Stepwise substitutions in a minibinder against a RelE/ParE family toxin

The target is a type II toxin-antitoxin system RelE/ParE family toxin from Chitinophagaceae.

Target sequence: MAYRLIILKAAADDTTEAYNYYEDIQPGLGDRFLAELLVRFNEISRHPQYYGFIDEQHIIRDVKLKSFPYLVVYEIESEAVVIYSVHCAYRNPDKRIRK

Starting binder sequence: MSKELKELKKRWAELMKFLSKIEGKELDEKDVKELEKYLKKFFEALSKFLNSIGDDDRISIDAFRDFLKYLSSLRKIERILKKAKKERQ

Backbone model:
Amino acid sequence: MAYRLIILKAAADDTTEAYNYYEDIQPGLGDRFLAELLVRFNEISRHPQYYGFIDEQHIIRDVKLKSFPYLVVYEIESEAVVIYSVHCAYRNPDKRIRK
Amino acid sequence: MSKELKELKKRWAELMKFLSKIEGKELDEKDVKELEKYLKKFFEALSKFLNSIGDDDRISIDAFRDFLKYLSSLRKIERILKKAKKERQ
Repeated sequence: MAYRLIILKAAADDTTEAYNYYEDIQPGLGDRFLAELLVRFNEISRHPQYYGFIDEQHIIRDVKLKSFPYLVVYEIESEAVVIYSVHCAYRNPDKRIRK
Repeated sequence: MSKELKELKKRWAELMKFLSKIEGKELDEKDVKELEKYLKKFFEALSKFLNSIGDDDRISIDAFRDFLKYLSSLRKIERILKKAKKERQ
């Protein structure tokens, strides 16, 4: 059974920003980004332990999108997965771990 | 259903009703301005919805999917508006 997904507002803001960026480049490209992002969210919810840790306390994990240089940063909380951020892999890595 | 989601759906319905009314018409300057007015109201409702949908900044996946669907729809209508404005100039 898949874990319940919880999206932090910061991750929703990240997603909106990325979506608008890609739609400004080419109509429909942002829709492709969203489709891939939601597929990745589903994969995380089904197998959240598949992906490695990014912090010293071994709590926070990330996973890369296939076609877009974006990382999904998340934590497993009991029976839920909390998505902390969705950000470009080439920008400020210090922002990967935010509440 | 939250107050903000109800408002968002209301503004969407108003926008769709207007678009249906002007379907098949050449858009005149008054139509373009009215569409801009509906789009602004819808965008404001969408922003308020996103800001409201998480207690302690937490949003359910279902609410998030609804938000993304409306965001995508907004961008499609904005492109229609931009095209209509260029064709009139």

All structures and outcomes described here are predictions of a structural model, plausible but not verified by measurement.

1. The binder substitution p.Asn51Gly gives no predicted change from the starting design. Asn51, in the binder's second helix, only grazes target Lys9, and glycine makes no lasting contact, so there is probably little to lose. Nearby, packing against Lys9 passes from binder Asp57 to Ile53. The starting design remains the current lead.

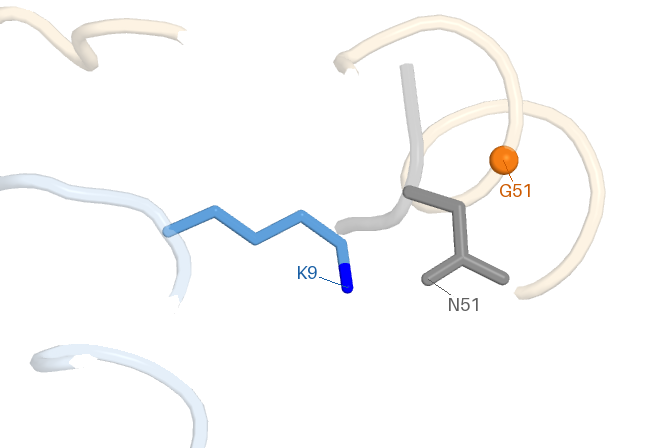
Close-up of p.Asn51Gly beside target Lys9, with the old side chain in gray, the new one in orange and the target in blue. Dashes in these pictures mark polar contacts in a single prediction; the text goes by what most predictions agree on, which may be fewer bonds.

2. With p.Ile61Tyr, in the third helix, the prediction is essentially unchanged. Binder Ile61 rests against target Leu5, whereas tyrosine also reaches target Ile7 and Leu38 and forms a backbone hydrogen bond with Leu5. The wider contact brings no evident benefit, and the substitution is not kept.

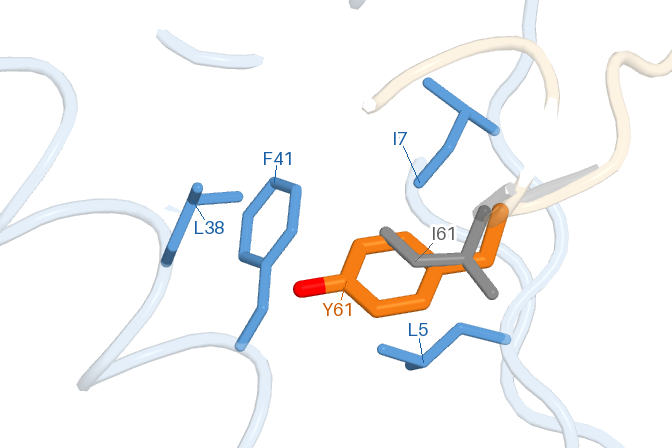
Close-up of p.Ile61Tyr with target Leu5, Ile7, Leu38 and Phe41.

3. Combining p.Arg58Gly, p.Ile61Met, p.Phe64Asn and p.Leu68Ala causes a large predicted loss. The variant cannot be placed reliably on the target, so its contacts are unknown. In the current lead, Arg58 of the binder's strand lies against target Ile6 and forms a salt bridge with Glu77. From the third helix, Phe64 sits among target Ile7, Ala12, Thr15 and Phe41, while Leu68 covers target Leu34 and Leu38. Smaller or polar replacements probably leave this largely nonpolar surface poorly covered, although no single substitution can be blamed.

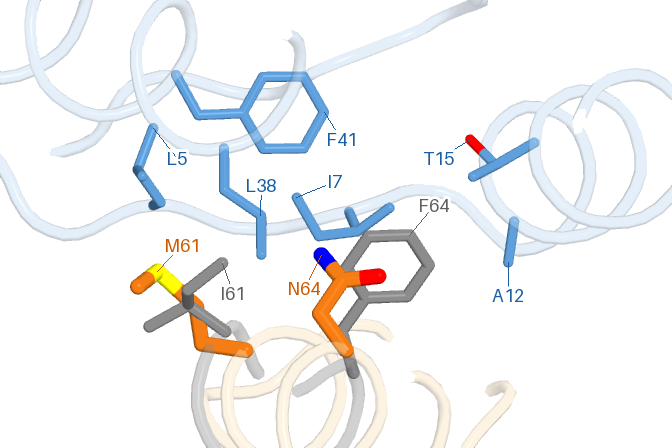
The substitutions p.Phe64Asn and p.Ile61Met, laid onto the earlier design's pose, with target Leu5, Ile7, Ala12, Thr15, Leu38 and Phe41.

4. The substitution p.Ser72Arg is predicted to be neutral. In the third helix, serine's hydrogen bond to target Asp31 becomes a salt bridge, and the longer arginine also lies along target Tyr19 and Leu34. Either side chain appears to be an acceptable partner for the carboxylate, and the binder keeps Ser72.

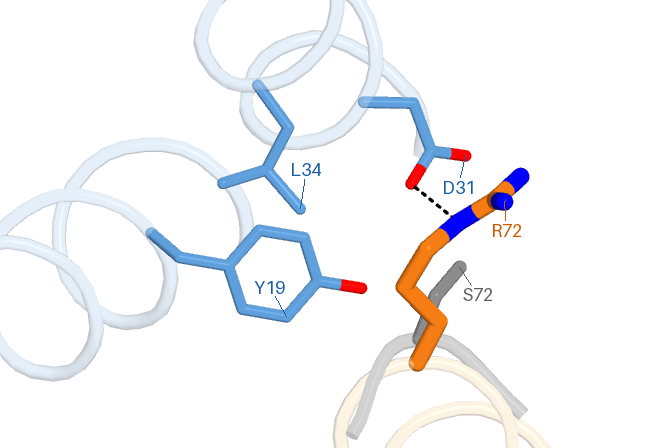
Close-up of p.Ser72Arg with target Tyr19, Asp31 and Leu34.

5. The loop substitution p.Asp57Ala yields a predicted gain and enters the current lead. Alanine keeps the backbone hydrogen bond to target Lys9 but gives up aspartate's packing against it. Binder Ile53 now leans on that lysine and binder Asp55 forms a salt bridge with it, though Asp55 also approaches the like charge of target Asp13. Trimming the side chain to a methyl group may let this acidic loop settle more favorably around Lys9.

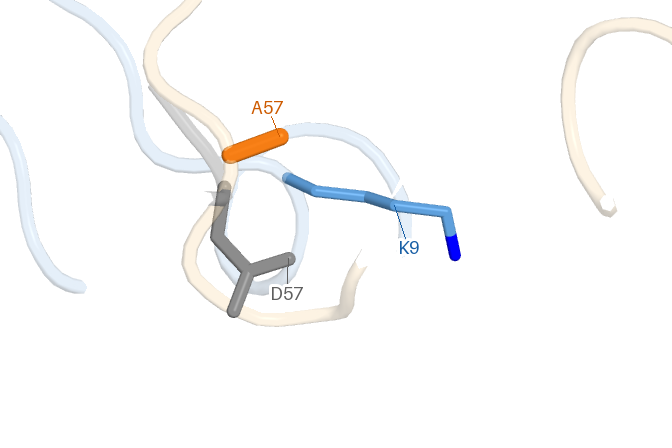
Close-up of p.Asp57Ala with target Lys9.

6. Together, p.Phe64Trp, p.Arg65Leu, p.Leu68Tyr and p.Arg79Tyr, all in the third helix, produce a large predicted loss. Trp64 retains phenylalanine's partners and adds target Leu34 and Leu37, while Leu65 settles against target Leu38. Tyr68 leaves Leu38, reaching target Tyr19 and hydrogen bonding to Asp31. Tyr79 loses both arginine's salt bridge to target Glu23 and its contact with Pro27. The larger aromatics may fit the nonpolar surface less well despite their reach, but their effects are not separated from the others.

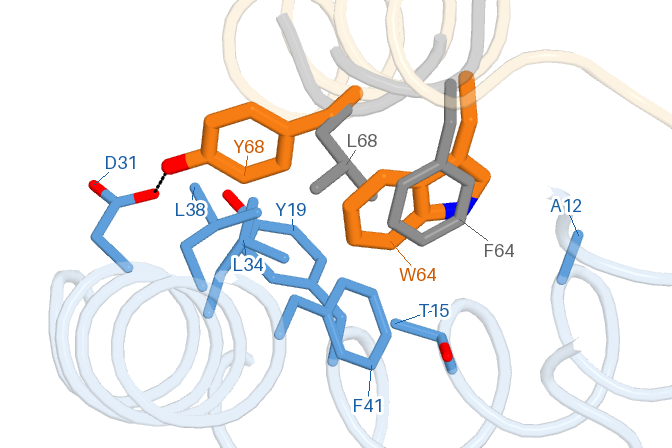
Close-up of p.Phe64Trp and p.Leu68Tyr with target Ala12, Thr15, Tyr19, Asp31, Leu34, Leu38 and Phe41.

7. The set p.Ala57Gly, p.Ile59Leu, p.Arg65Leu and p.Arg79Tyr gives a predicted loss. Backbone hydrogen bonds from binder positions 57 and 59 to target Lys9 and Ile7 survive, but Leu59, in the strand, lacks isoleucine's packing against those residues. Leu65 again meets target Leu38, and Tyr79 again lets go of target Glu23 and Pro27. Poorer packing at both ends of the interface, perhaps with a floppier glycine loop, could account for the result.

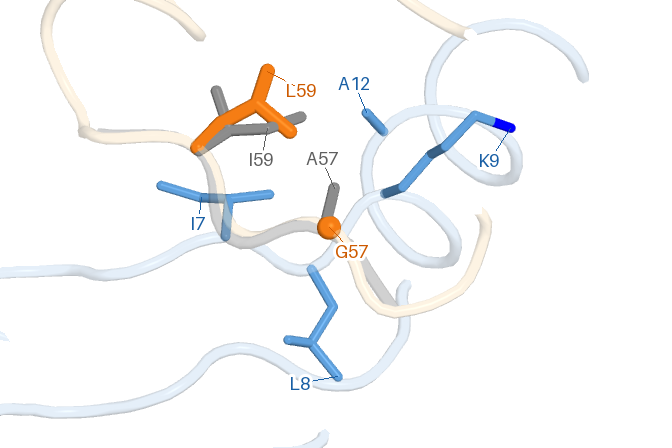
Close-up of p.Ile59Leu and p.Ala57Gly with target Ile7, Leu8, Lys9 and Ala12.

8. Introducing p.Arg58Asn, p.Phe64Tyr, p.Leu71Asp and p.Lys76Glu leads to a large predicted loss. No dependable bound arrangement emerges, so any explanation rests on the old contacts. Aspartate would put a charge where binder Leu71 covers target Thr16 and Tyr19, and Tyr64 would bring a hydroxyl into a mostly nonpolar site. Asn58 cannot form the salt bridge to target Glu77, and Glu76 might repel target Asp31. Any of these could contribute.

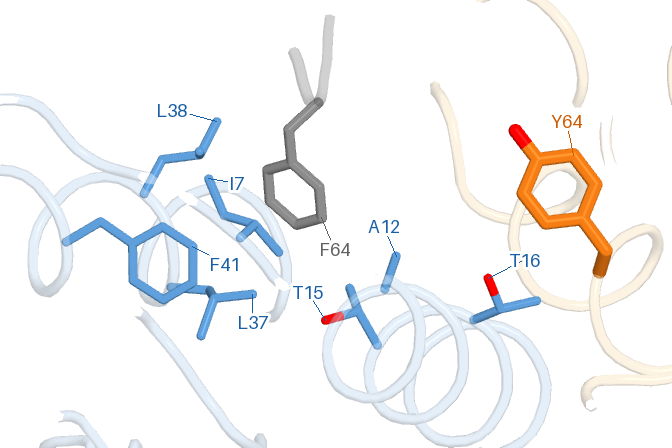
The substitution p.Phe64Tyr, laid onto the earlier design's pose, with target Ile7, Ala12, Thr15, Thr16, Leu37, Leu38 and Phe41.

9. For p.Ile53Trp, p.Arg58Tyr, p.Ile59Leu and p.Phe67Tyr, the result is a predicted loss. The new aromatics all find partners: Trp53 extends to target Ala12, Tyr58 reaches target Leu8, and Tyr67 hydrogen bonds to target Thr16. However, the salt bridges from binder Arg58 to target Glu77 and from binder Asp55 to target Lys9 disappear, and Leu59 keeps only its backbone bond. The added contacts apparently fail to offset the changes along the strand and loop.

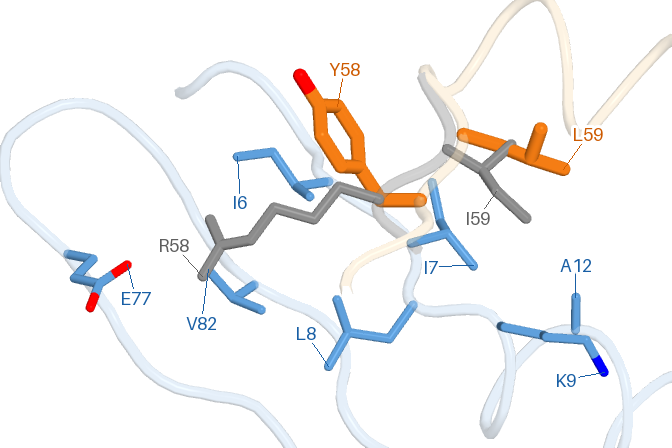
Close-up of p.Ile59Leu and p.Arg58Tyr with target Ile6, Ile7, Leu8, Lys9, Ala12, Glu77 and Val82.

10. Combining p.Gly54Pro, p.Ile61Glu, p.Phe67Gln and p.Arg79His brings a predicted gain, and all four pass into the current lead. Binder positions 54 and 67 remain at the fringe of the interface. Glu61 stays against target Leu5 but leaves Ile7, and His79 holds target Pro27 without the salt bridge to Glu23. Elsewhere, binder Arg75 now lies against Glu23, Arg65 replaces Phe64 on target Leu38, and Asp55 no longer pairs with target Lys9 or sits near Asp13. These contacts do not clearly explain the gain. Proline may stiffen the loop, or charge repulsion may ease, but neither effect is isolated.

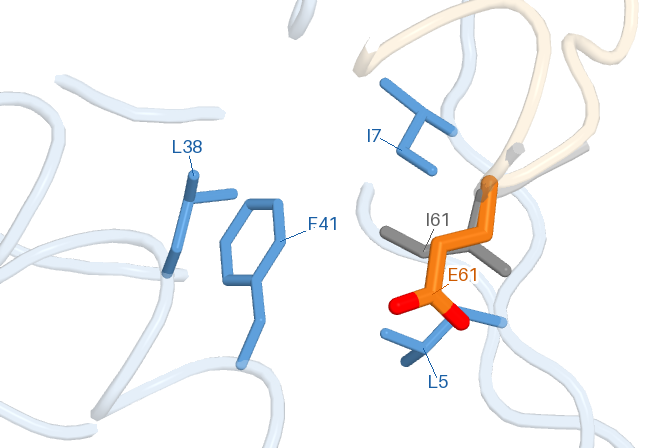
Close-up of p.Ile61Glu with target Leu5, Ile7, Leu38 and Phe41.

11. The step comprising p.Ala57Tyr, p.Arg65Leu, p.Ser72Val and p.Lys76Asn ends in a predicted loss. Tyr57 preserves the backbone bond to target Lys9, and Leu65 the contact with target Leu38. Val72 meets target Tyr19, but target Asp31 loses both its hydrogen bond from Ser72 and the salt bridge that Lys76 makes in the current lead. Binder Arg75 also drops its hydrogen bond to target Asn20. Weakening this polar cluster may outweigh the new backbone bonds from binder Asp55 to target Lys9 and Ala10.

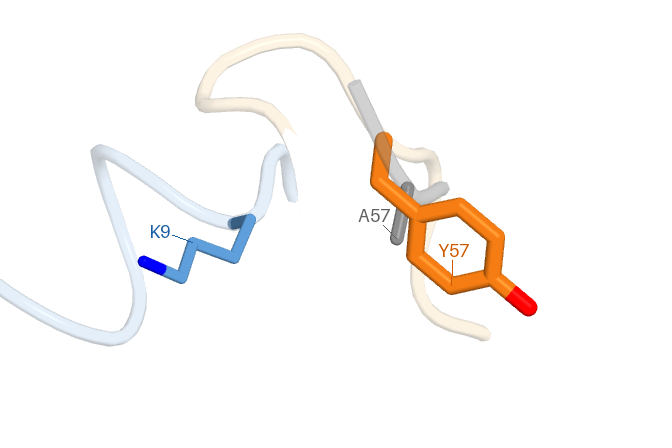
Close-up of p.Ala57Tyr with target Lys9.

12. With p.Ser60Met, p.Phe64Val, p.Leu71Met and p.Lys76His, the predicted loss is large. Val64 still touches target Ile7 and Ala12 but falls short of Thr15 and Phe41. His76 lacks the salt bridge to target Asp31, and binder Leu68 slips off target Leu38. Although Met60 picks up target Arg4 and Met71 adds target Asn20, these do not compensate. An underfilled site at position 64 is a plausible cause, though it is not tested alone.

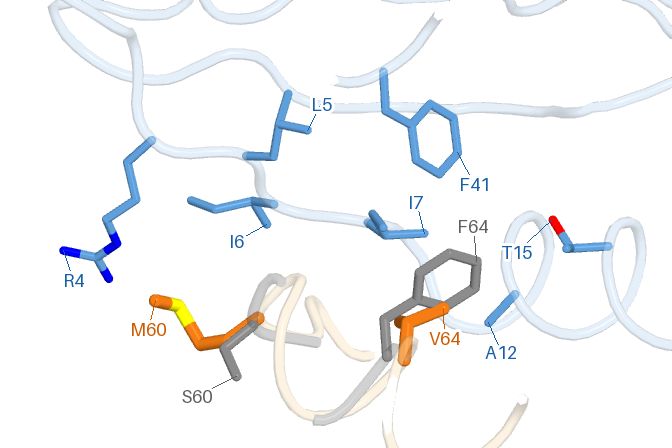
Close-up of p.Phe64Val and p.Ser60Met with target Arg4, Leu5, Ile6, Ile7, Ala12, Thr15 and Phe41.

13. On its own, p.Ile59Leu leaves the prediction about level and is not adopted. Leucine maintains the backbone bond and packing with target Ile7, losing only the contact with target Lys9. The strand seems to tolerate either isomer in the current lead, which cautions against blaming this substitution alone for steps 7 and 9.

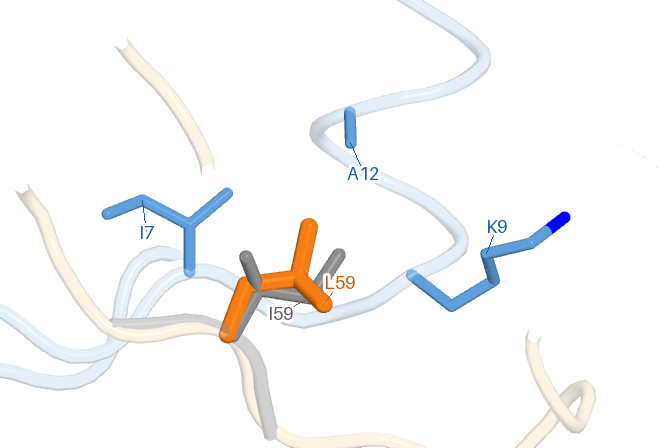
Close-up of p.Ile59Leu with target Ile7, Lys9 and Ala12.

14. Together, p.Asp55Glu, p.Ile59Leu, p.Arg65Leu and p.Leu71Ile make no appreciable predicted difference. Leu59 behaves as in step 13, Leu65 takes arginine's place on target Leu38, and Ile71 still covers target Thr16 and Tyr19. Glu55 approaches the like charge of target Asp13, and binder Ser72 trades its bond to target Asp31 for contact with Tyr19. The main packing largely survives, which may explain the tolerance, and the current lead stands.

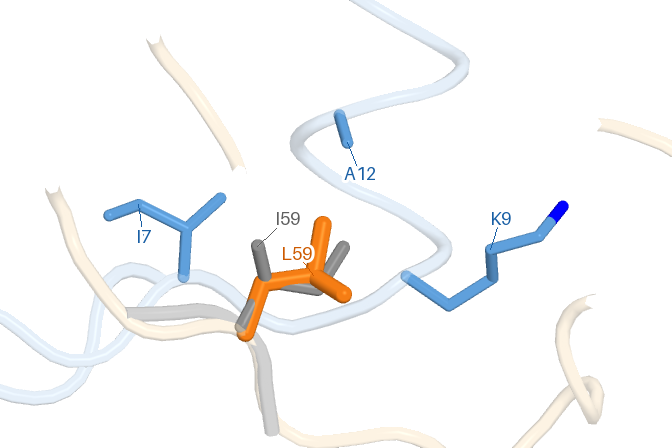
Close-up of p.Ile59Leu in the combined variant, with target Ile7, Lys9 and Ala12.

15. The substitution p.Ser72Thr shows neither a predicted gain nor a loss and is set aside. Threonine rests on target Tyr19 instead of hydrogen bonding to Asp31, and binder Arg65 loses its packing against target Leu38. As in step 14, the serine hydrogen bond appears dispensable, perhaps because binder Lys76 still pairs with Asp31.

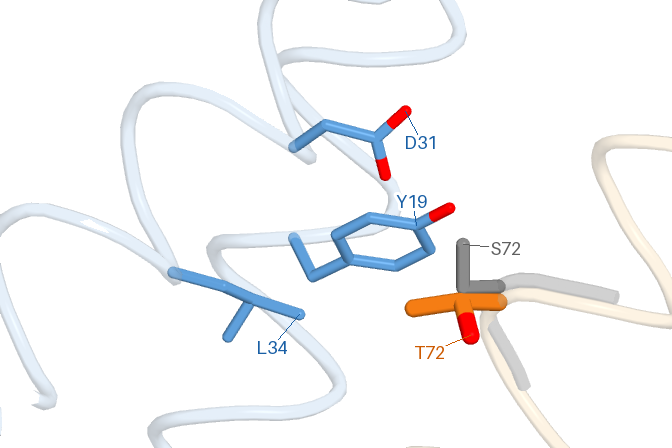
Close-up of p.Ser72Thr with target Tyr19, Asp31 and Leu34.

16. Applying p.Lys9Leu, p.Asp55Glu, p.Arg65Leu and p.Arg75Gly results in a predicted loss. The binder's own position 9, in its first helix, has no stable target contact before or after. Glu55 stays peripheral, and Leu65 remains on target Leu38. Binder Arg75, however, lies along target Tyr19 and Glu23, hydrogen bonds to Asn20 and forms a salt bridge with Asp24, whereas glycine merely brushes Tyr19 and tends to destabilize helices. Since Glu55 and Leu65 are tolerated in step 14, removal of Arg75 is the likeliest cause.

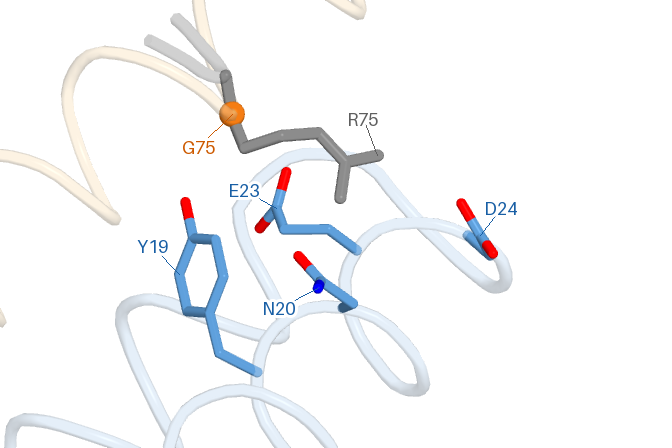
Close-up of p.Arg75Gly with target Tyr19, Asn20, Glu23 and Asp24.

17. Taken alone, p.Leu71Ile has no clear predicted effect. Isoleucine covers target Thr16 and Tyr19 as leucine does, while binder Ser72 gains a hydrogen bond to Tyr19 and binder Leu68 leaves target Leu38. Either aliphatic side chain seems to suit this patch, and Leu71 is retained.

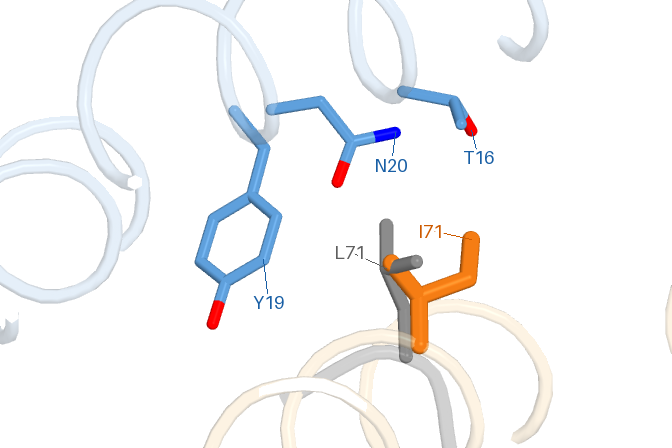
Close-up of p.Leu71Ile with target Thr16, Tyr19 and Asn20.

18. The loop substitution p.Asp56Gly is predicted to be about even with the current lead and is not carried forward. Binder Asp56 has no persistent target contact, and glycine only skims target Leu8 and Lys9, suggesting that this side chain contributes little to the interface.

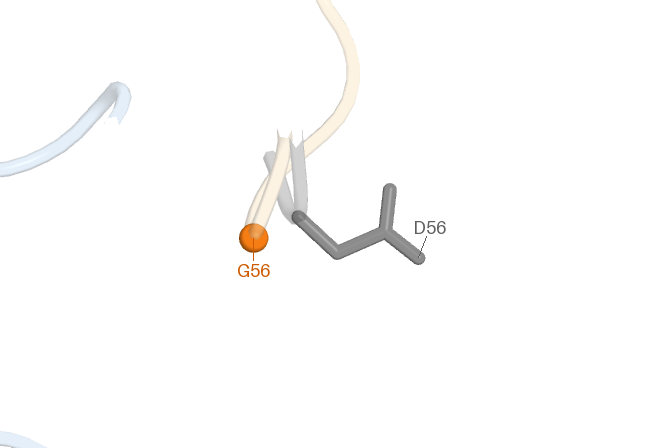
Close-up of p.Asp56Gly, with no target residue near enough to be drawn.

The best design overall comes from step 10 and carries p.Gly54Pro, p.Asp57Ala, p.Ile61Glu, p.Phe67Gln and p.Arg79His. It shows a large predicted gain over the starting design, and its interface is modelled with confidence.

Final binder sequence: MSKELKELKKRWAELMKFLSKIEGKELDEKDVKELEKYLKKFFEALSKFLNSIPDDARISEDAFRDQLKYLSSLRKIEHILKKAKKERQ

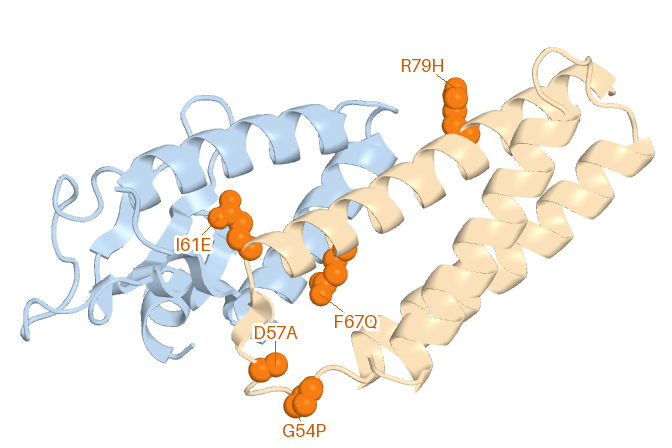
The whole final complex, with the target in pale blue, the binder in pale orange and side chains that differ from the start as orange spheres.

The predictions favor a binder that pairs a loop and short strand with the target's strand and lays a helix across the neighboring target helices. Binder positions 57 and 59 supply backbone hydrogen bonds to target Lys9 and Ile7. Alanine in place of aspartate at 57 is the only individually isolated gain, and position 59 accepts isoleucine or leucine. Between them, Arg58 offers both packing against target Ile6 and a positive charge for target Glu77.

Along the helix, the favored core is nonpolar: Phe64 among target Ile7, Ala12, Thr15 and Phe41, Leu68 against target Leu34 and Leu38, and leucine or isoleucine at 71 over target Thr16 and Tyr19. Beyond it, basic side chains meet an acidic patch, with binder Arg75 at target Asp24 and binder Lys76 at target Asp31. Binder positions 61, 65 and 72 are more permissive, and histidine at 79 can cover target Pro27 without a salt bridge.

The predictions disfavor combinations that shrink, enlarge or add polarity to Phe64 and Leu68, put a charge at 71 or tyrosine at 79, or remove the basic residues at 58, 75 and 76. These cautions all come from grouped substitutions, so the share of each position is inferred. Extra contact from a bulkier side chain is not in itself enough for a predicted gain.